# Shaping a nanobody against BH0679

A tryptophan, the only one at this binding site, sits on a helix of the BH0679 protein from Halalkalibacterium halodurans. It begins a largely hydrophobic stretch, and neighboring strands and loops complete the site.

Target sequence: MGVTYQVEMNAAIETVFRYVSEEDLMREWQCGFMENIYFHKLEGMKRKGATFVQRIHNGRKVEEYAGEIIAFHRPSFYGVRLESDYLTMEIFYRLIETEAGGTIVHFECIPTFNNWYTKAIRPFLHQSLRTMGRKQLEALKACLEQQWQGMPLESRV

Starting nanobody: QVQLVESGGGVVQPGRSLRLSCAASGSISNIVQMGWYRQAPGKQRELVASIFVYTGTTNYADSVKGRFTISRDNSKNTMYLQMNSLKPEDTAVYYCYARTFKLPSLVSLTLDDYWGQGTQVTVSS

Co-folded model of the target and the binder:
Amino acid sequence: MGVTYQVEMNAAIETVFRYVSEEDLMREWQCGFMENIYFHKLEGMKRKGATFVQRIHNGRKVEEYAGEIIAFHRPSFYGVRLESDYLTMEIFYRLIETEAGGTIVHFECIPTFNNWYTKAIRPFLHQSLRTMGRKQLEALKACLEQQWQGMPLESRV
Amino acid sequence: QVQLVESGGGVVQPGRSLRLSCAASGSISNIVQMGWYRQAPGKQRELVASIFVYTGTTNYADSVKGRFTISRDNSKNTMYLQMNSLKPEDTAVYYCYARTFKLPSLVSLTLDDYWGQGTQVTVSS
Repeated sequence: MGVTYQVEMNAAIETVFRYVSEEDLMREWQCGFMENIYFHKLEGMKRKGATFVQRIHNGRKVEEYAGEIIAFHRPSFYGVRLESDYLTMEIFYRLIETEAGGTIVHFECIPTFNNWYTKAIRPFLHQSLRTMGRKQLEALKACLEQQWQGMPLESRV
Repeated sequence: QVQLVESGGGVVQPGRSLRLSCAASGSISNIVQMGWYRQAPGKQRELVASIFVYTGTTNYADSVKGRFTISRDNSKNTMYLQMNSLKPEDTAVYYCYARTFKLPSLVSLTLDDYWGQGTQVTVSS
């Protein structure tokens, strides 16, 4: 049902958690990501149940998606739900620290197809999601490992 | 970029048959749907038939059900429209149509439509 990908990153678990959950850091690796606009100002505290509008540039225009944080457990578990007219996506990052001080990232995305058209092209959508999920996680890995090699961990705040 | 080339149009008498072909080339791996539209003089372009590439699901305009059959060659990106029992009201320019799909992000999808230049079908006595 869901699309999964696992990758090990030579980066500390707290750094990886920030890069998947903080908007300024998400811009460094998520293609097209612009911002999350939260419905309620939560004094800098993100948690499960927070709702937002996510703005993404798709190469032509800015699109807006209703979003909700559905898991928030620092430093190991972050999840969101994003909704459009045709697709609801739940995205999860589960992080495990390695003995060498790196991180194993378990990525999962779970689509729900909301209209007849997306149901009709479902096999292509699933294949495309596998490819995109892999590319996004490898971009995150590349982003973190380039900075890691040239920088002490404490300077990546 | 998808290029579509139609063939098979012509002039026929009522009650006769024609078979239209549409060959797709270019970035064809992203095509998820193909079909035929037609436009008669003074009228809006209308859907005639469509087919989803992965499921084979077809859809037909009511005016052509039972007379027209859309099909696709699985080994080639060529789509066909078999038009039987042609009527004068089927006279139109027939356009091949393809829709491509891209997934720029995990939640964003983009659909692009491509059109052939059209082939004339004329049904007259």

All structures and outcomes here are computer predictions, not measurements. Numbering runs sequentially along each chain rather than following an antibody scheme.

At the start, the binder's CDR1 and CDR2 loops lie against the target's helical stretch from W116 to F124. CDR3 reaches further, placing L106 and V107 among hydrophobic side chains and pairing D112 with target R60.

## 1. F101T, S105D and V107I

This candidate is predicted to bind far worse than the starting design. Originally, binder F101 rests on target I121, F124 and L125, while binder V107 meets target Y65, L82 and M89. Binder S105 only grazes target residues such as I56 and M132, where a carboxylate may be unwelcome. The candidate has no reliable pose, however, and the three effects cannot be separated.

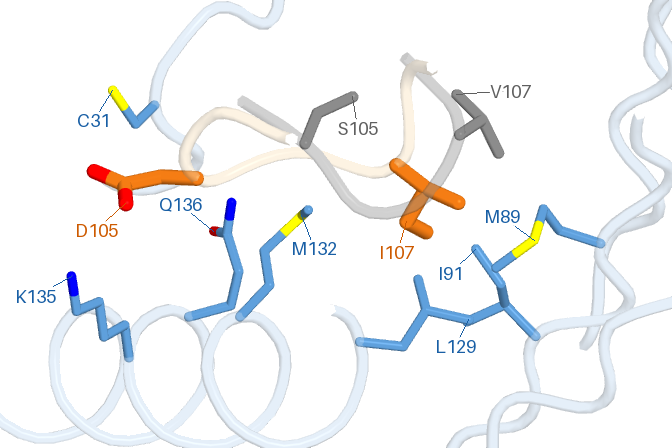
V107I and S105D near target M89, I91 and M132, with old side chains gray, new ones orange and target residues blue. Dashes in these pictures mark polar contacts in a single prediction; only those that persist from model to model count as bonds in the text.

## 2. S108P and L109F

Predicted affinity decreases sharply, and no dependable binding mode emerges. In the starting design, binder S108 hydrogen-bonds to target E63 and Y65, and binder L109 leans on target Y86. Proline may distort the loop, or phenylalanine may crowd its neighbors.

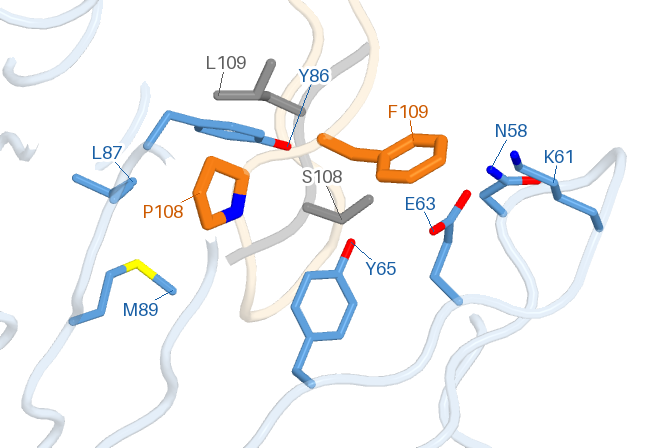
S108P and L109F with target E63, Y65 and Y86.

## 3. V107I and L111F

This pair is expected to give a stronger binder, and it becomes the best design so far. Binder I107 keeps target Y65 and L82 and trades M89 for S84 and L87. Binder F111 retains leucine's contact with target Y117 and adds Y86 and I121. Elsewhere, binder T110 meets target N58, while binder S108 loses its hydrogen bond to target E63. The larger hydrophobic side chains plausibly fill the interface more fully, though neither can be credited alone.

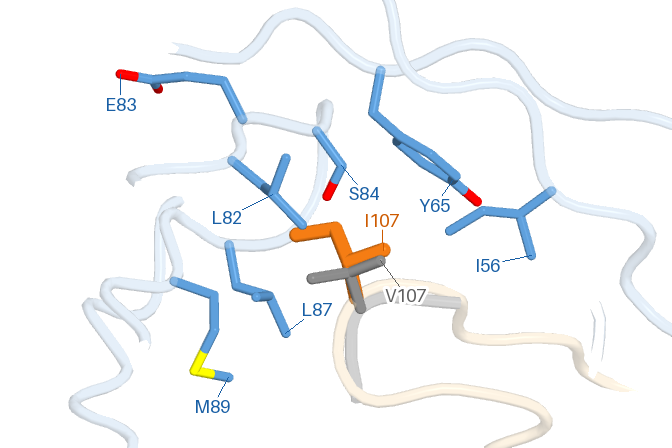
V107I among target Y65, L82, S84, L87 and M89.

## 4. Y54V and S108Y

The candidate is expected to be a much weaker binder than the best design so far. Beforehand, binder Y54 lies against target P123 and F124, and binder S108 hydrogen-bonds to target Y65. The new arrangement is too uncertain to read, but tyrosine may be too large for the space serine occupies.

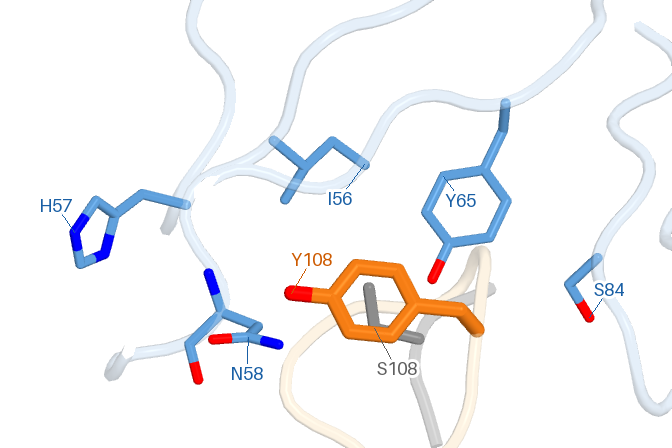
S108Y beside target I56, N58 and Y65.

## 5. I31V, V32L and L109D

Binding is predicted to be far worse, with no trustworthy placement on the target. In the best design so far, binder I31 brushes target F124, binder V32 sits on target I121 and F124, and binder L109 contacts target Y86. Replacing that leucine with a charge could spoil hydrophobic packing, although the CDR1 substitutions may contribute.

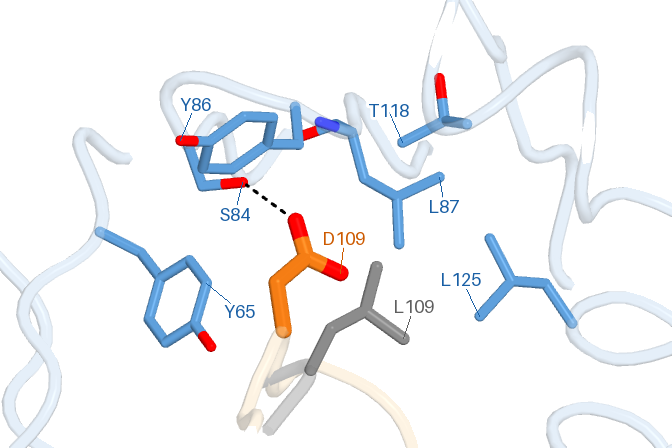
L109D near target Y86, L87 and L125.

## 6. S105V and I107F

Predicted affinity decreases. Binder V105 contacts target N58, whereas serine makes only glancing contacts. The binder's new F107 keeps target L82 but leaves Y65, S84 and L87 for M89, I91 and M132. Other residues shift too: binder P104 loses target N58, binder L103 loses target L129, and binder K102 approaches the like-charged target R60. The ring may be pushing CDR3 out of position, though the valine could share responsibility.

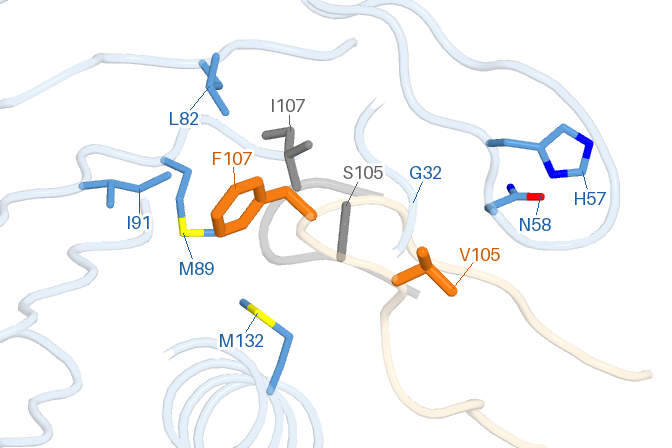
I107F and S105V with target N58, L82, M89, I91 and M132.

## 7. R99W and I107V

This candidate is predicted to bind far worse, and its pose is unresolved. Binder R99 scarcely reaches target Y117, while binder I107 is well seated against target Y65, L82, S84 and L87. Because the starting design accommodates valine at 107, the bulky tryptophan is the likelier cause.

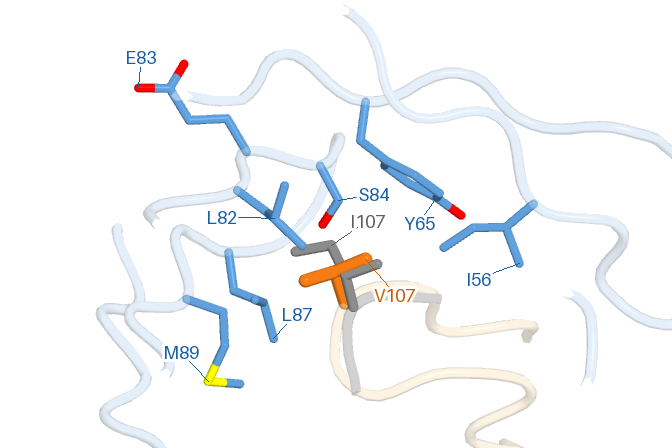
I107V among target Y65, L82, S84 and L87.

## 8. R99Y

The single substitution is expected to make a weaker binder. Like arginine, tyrosine only skims target Y117. However, binder Q33 loses its hydrogen bond to that residue, and binder F111 parts from target Y86. An aromatic ring at 99 seems to disturb other contacts, so even a position that hardly touches the target can matter.

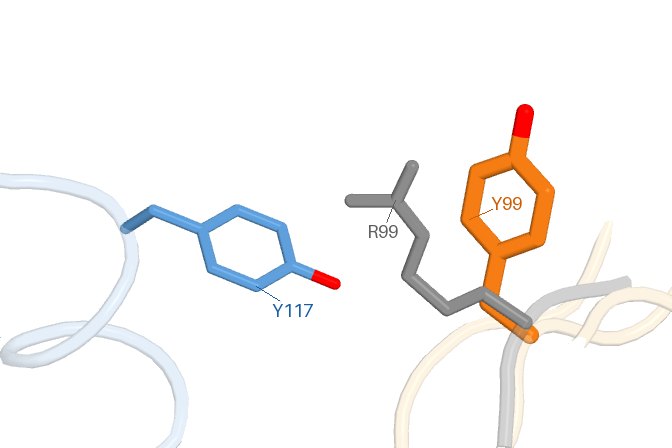
R99Y next to target Y117.

## 9. S108A

Predicted affinity is essentially unchanged, and serine stays. Binder A108 rests against target Y65 instead of hydrogen-bonding to it. The hydroxyl thus appears dispensable. Taken with the proline and tyrosine candidates, this suggests that small size and an unconstrained backbone matter more here.

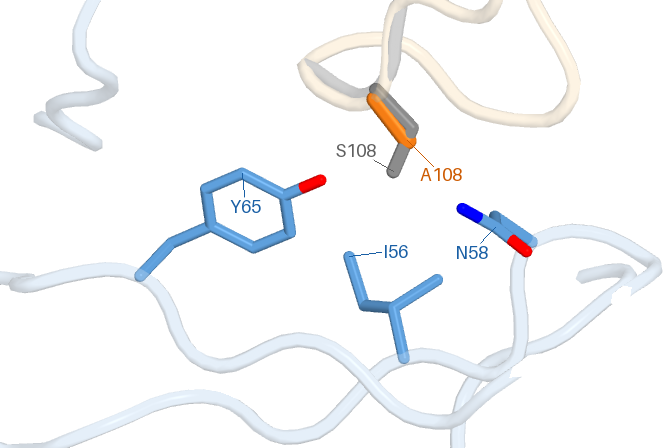
S108A with target I56, N58 and Y65.

## 10. L106I and I107L

Swapping these isomers lowers predicted affinity greatly and leaves no credible pose. Before the swap, binder L106 nestles against target I91, F107 and M132, and binder I107 occupies the patch around target Y65 and L82. Size and hydrophobicity hardly change, which points to side-chain branching as important at one or both positions.

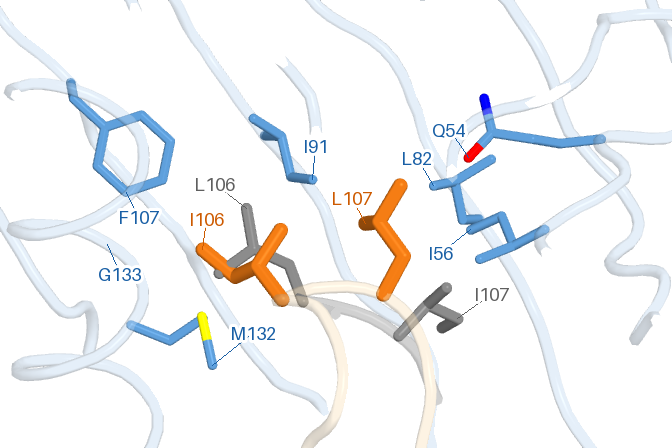
L106I and I107L near target L82, I91, F107 and M132.

## 11. Y54D

The candidate is predicted to bind better and becomes the best design so far. Binder D54 touches target P123 and F124, just as tyrosine does, and binder T55 now reaches target P123. The shorter side chain may let CDR2 settle closer to the helix. No salt bridge appears, so the contacts reveal no role for the charge.

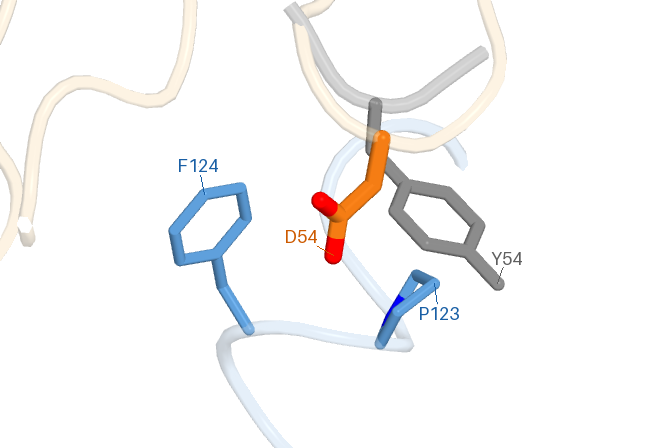
Y54D against target P123 and F124.

## 12. F101A and S105T

Predicted affinity increases, and both substitutions are carried forward. Binder A101 keeps target F124 but gives up I121 and L125. Binder T105 turns serine's faint touch on target I56 into a firm contact, perhaps through its extra methyl group. Meanwhile, binder L109 moves from target L87 to L125, and binder V53 and D54 leave target F124. Removing the ring may allow CDR3 to repack, but either substitution could account for the gain.

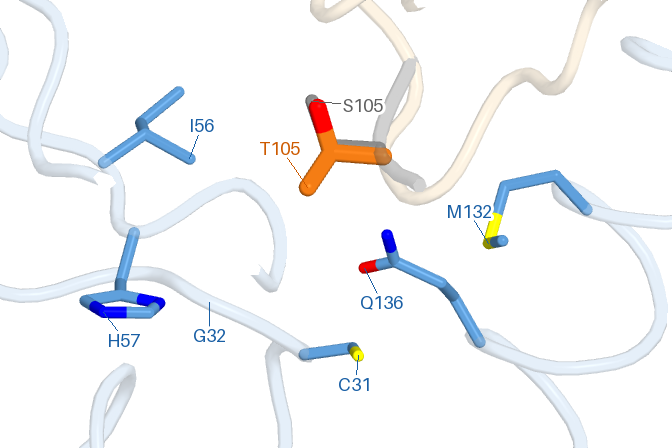
S105T near target I56, M132 and Q136.

## 13. Q33R and T55R

A much weaker binder is expected, and its position on the target is uncertain. In the best design so far, binder Q33 hydrogen-bonds to target Y117 and binder T55 rests on target P123. Long, positively charged arginines probably fit poorly against this mostly hydrophobic helix face, with target K119 and R122 nearby.

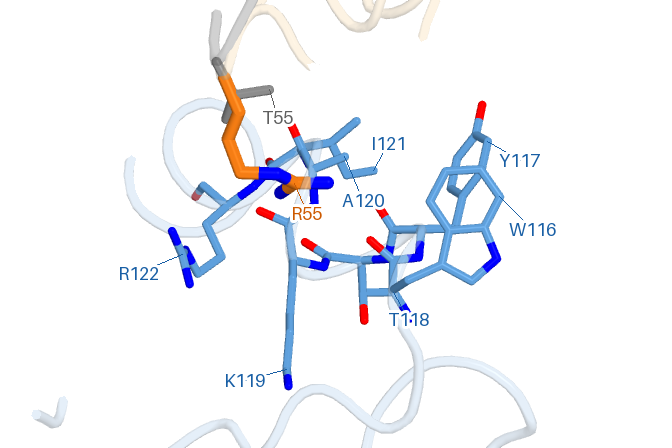
T55R, with the variant laid onto the earlier design's pose, beside target W116 through R122.

## 14. T57I, P104V and L106W

This candidate is predicted to bind better, and all three substitutions are kept. Binder I57 reaches target W116 and A120, whereas threonine has no consistent partner. Binder V104 preserves proline's contact with target N58. Binder W106 holds on to target I91, F107 and M132 and extends to C109, L129, G133 and Q136. Binder S108 also regains its hydrogen bond to target E63, while binder F111 loses a backbone hydrogen bond with target R60. Fuller hydrophobic packing in two places is a reasonable explanation, though the individual contributions are unknown.

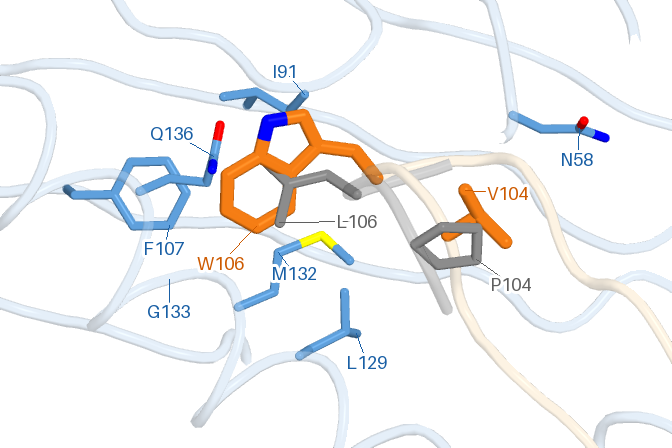
L106W and P104V with target N58, I91, F107, L129 and M132.

## 15. F52R and W106L

Predicted affinity decreases steeply. Binder F52 spans target W116, Y117, A120 and I121, but arginine retains only W116. Binder L106 keeps just target I91, F107 and Q136. CDR1 also shifts, breaking the hydrogen bond from binder Q33 to target Y117. The likely cost is poorer packing at two hydrophobic anchors at once.

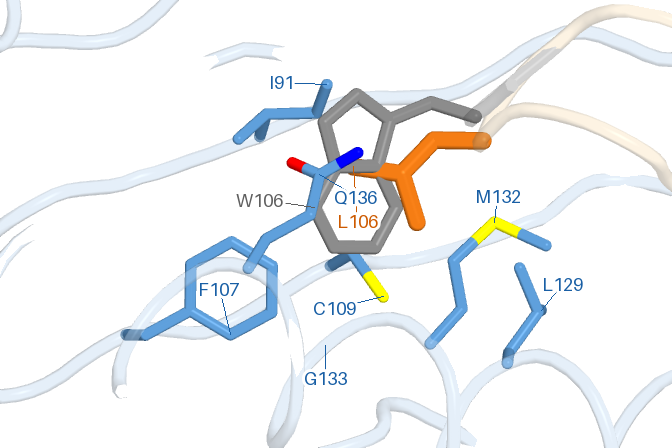
W106L among target I91, F107, C109, L129 and M132.

## 16. V32N

The candidate is predicted to bind worse. Binder N32 keeps valine's contact with target I121 and gains a hydrogen bond to target Y117, but loses target F124. The new bond apparently does not repay the lost packing and the cost of stripping water from an amide.

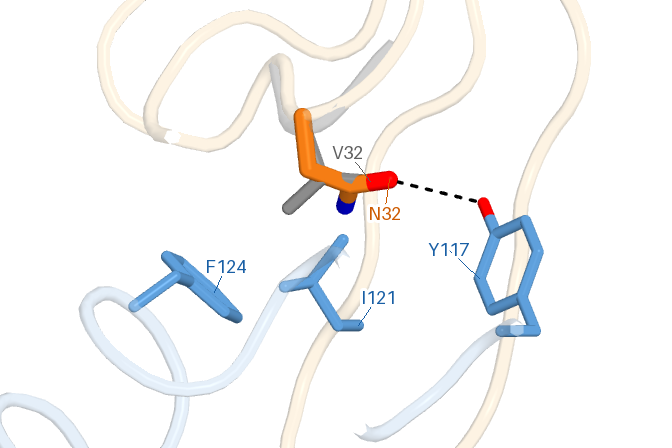
V32N with target Y117, I121 and F124.

## The resulting design

Candidate 14 is the best overall and is predicted to bind far better than the start, with a confidently modelled interface. It carries Y54D, T57I, F101A, P104V, S105T, L106W, V107I and L111F.

Final sequence: QVQLVESGGGVVQPGRSLRLSCAASGSISNIVQMGWYRQAPGKQRELVASIFVDTGITNYADSVKGRFTISRDNSKNTMYLQMNSLKPEDTAVYYCYARTAKLVTWISLTFDDYWGQGTQVTVSS

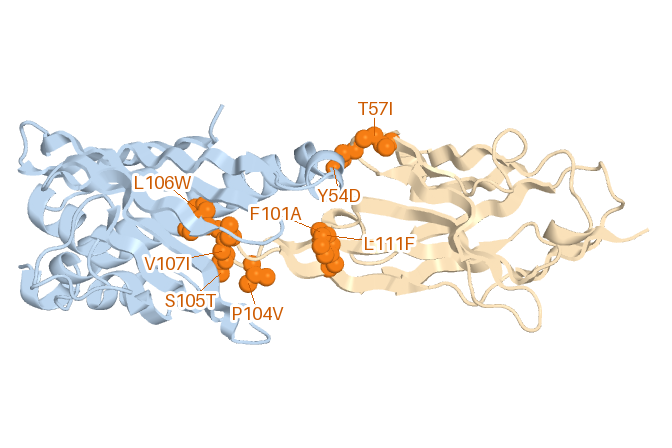
The whole final complex, with the target pale blue, the binder pale orange and side chains that differ from the start as orange spheres.

## What this target wants

The predictions favor hydrophobic coverage of two regions. Along the target helix from W116 to F124, they favor nonpolar binder residues at 32 and 57, phenylalanines at 52 and 111, a hydrogen-bonding glutamine at 33 and aspartate over tyrosine at 54. Toward the target's strands, they favor a large aromatic at binder 106 and isoleucine at 107. Binder L103 and L109, small residues at 101, 105 and 108, and the salt bridge from D112 to target R60 complete the interface.

The predictions disfavor asparagine at binder 32 and aromatics at 99. Less certainly, since these come from combined substitutions, they disfavor arginine at 33, 52 or 55, aspartate at 105 or 109, proline or bulk at 108, isoleucine at 106, and leucine or phenylalanine at 107.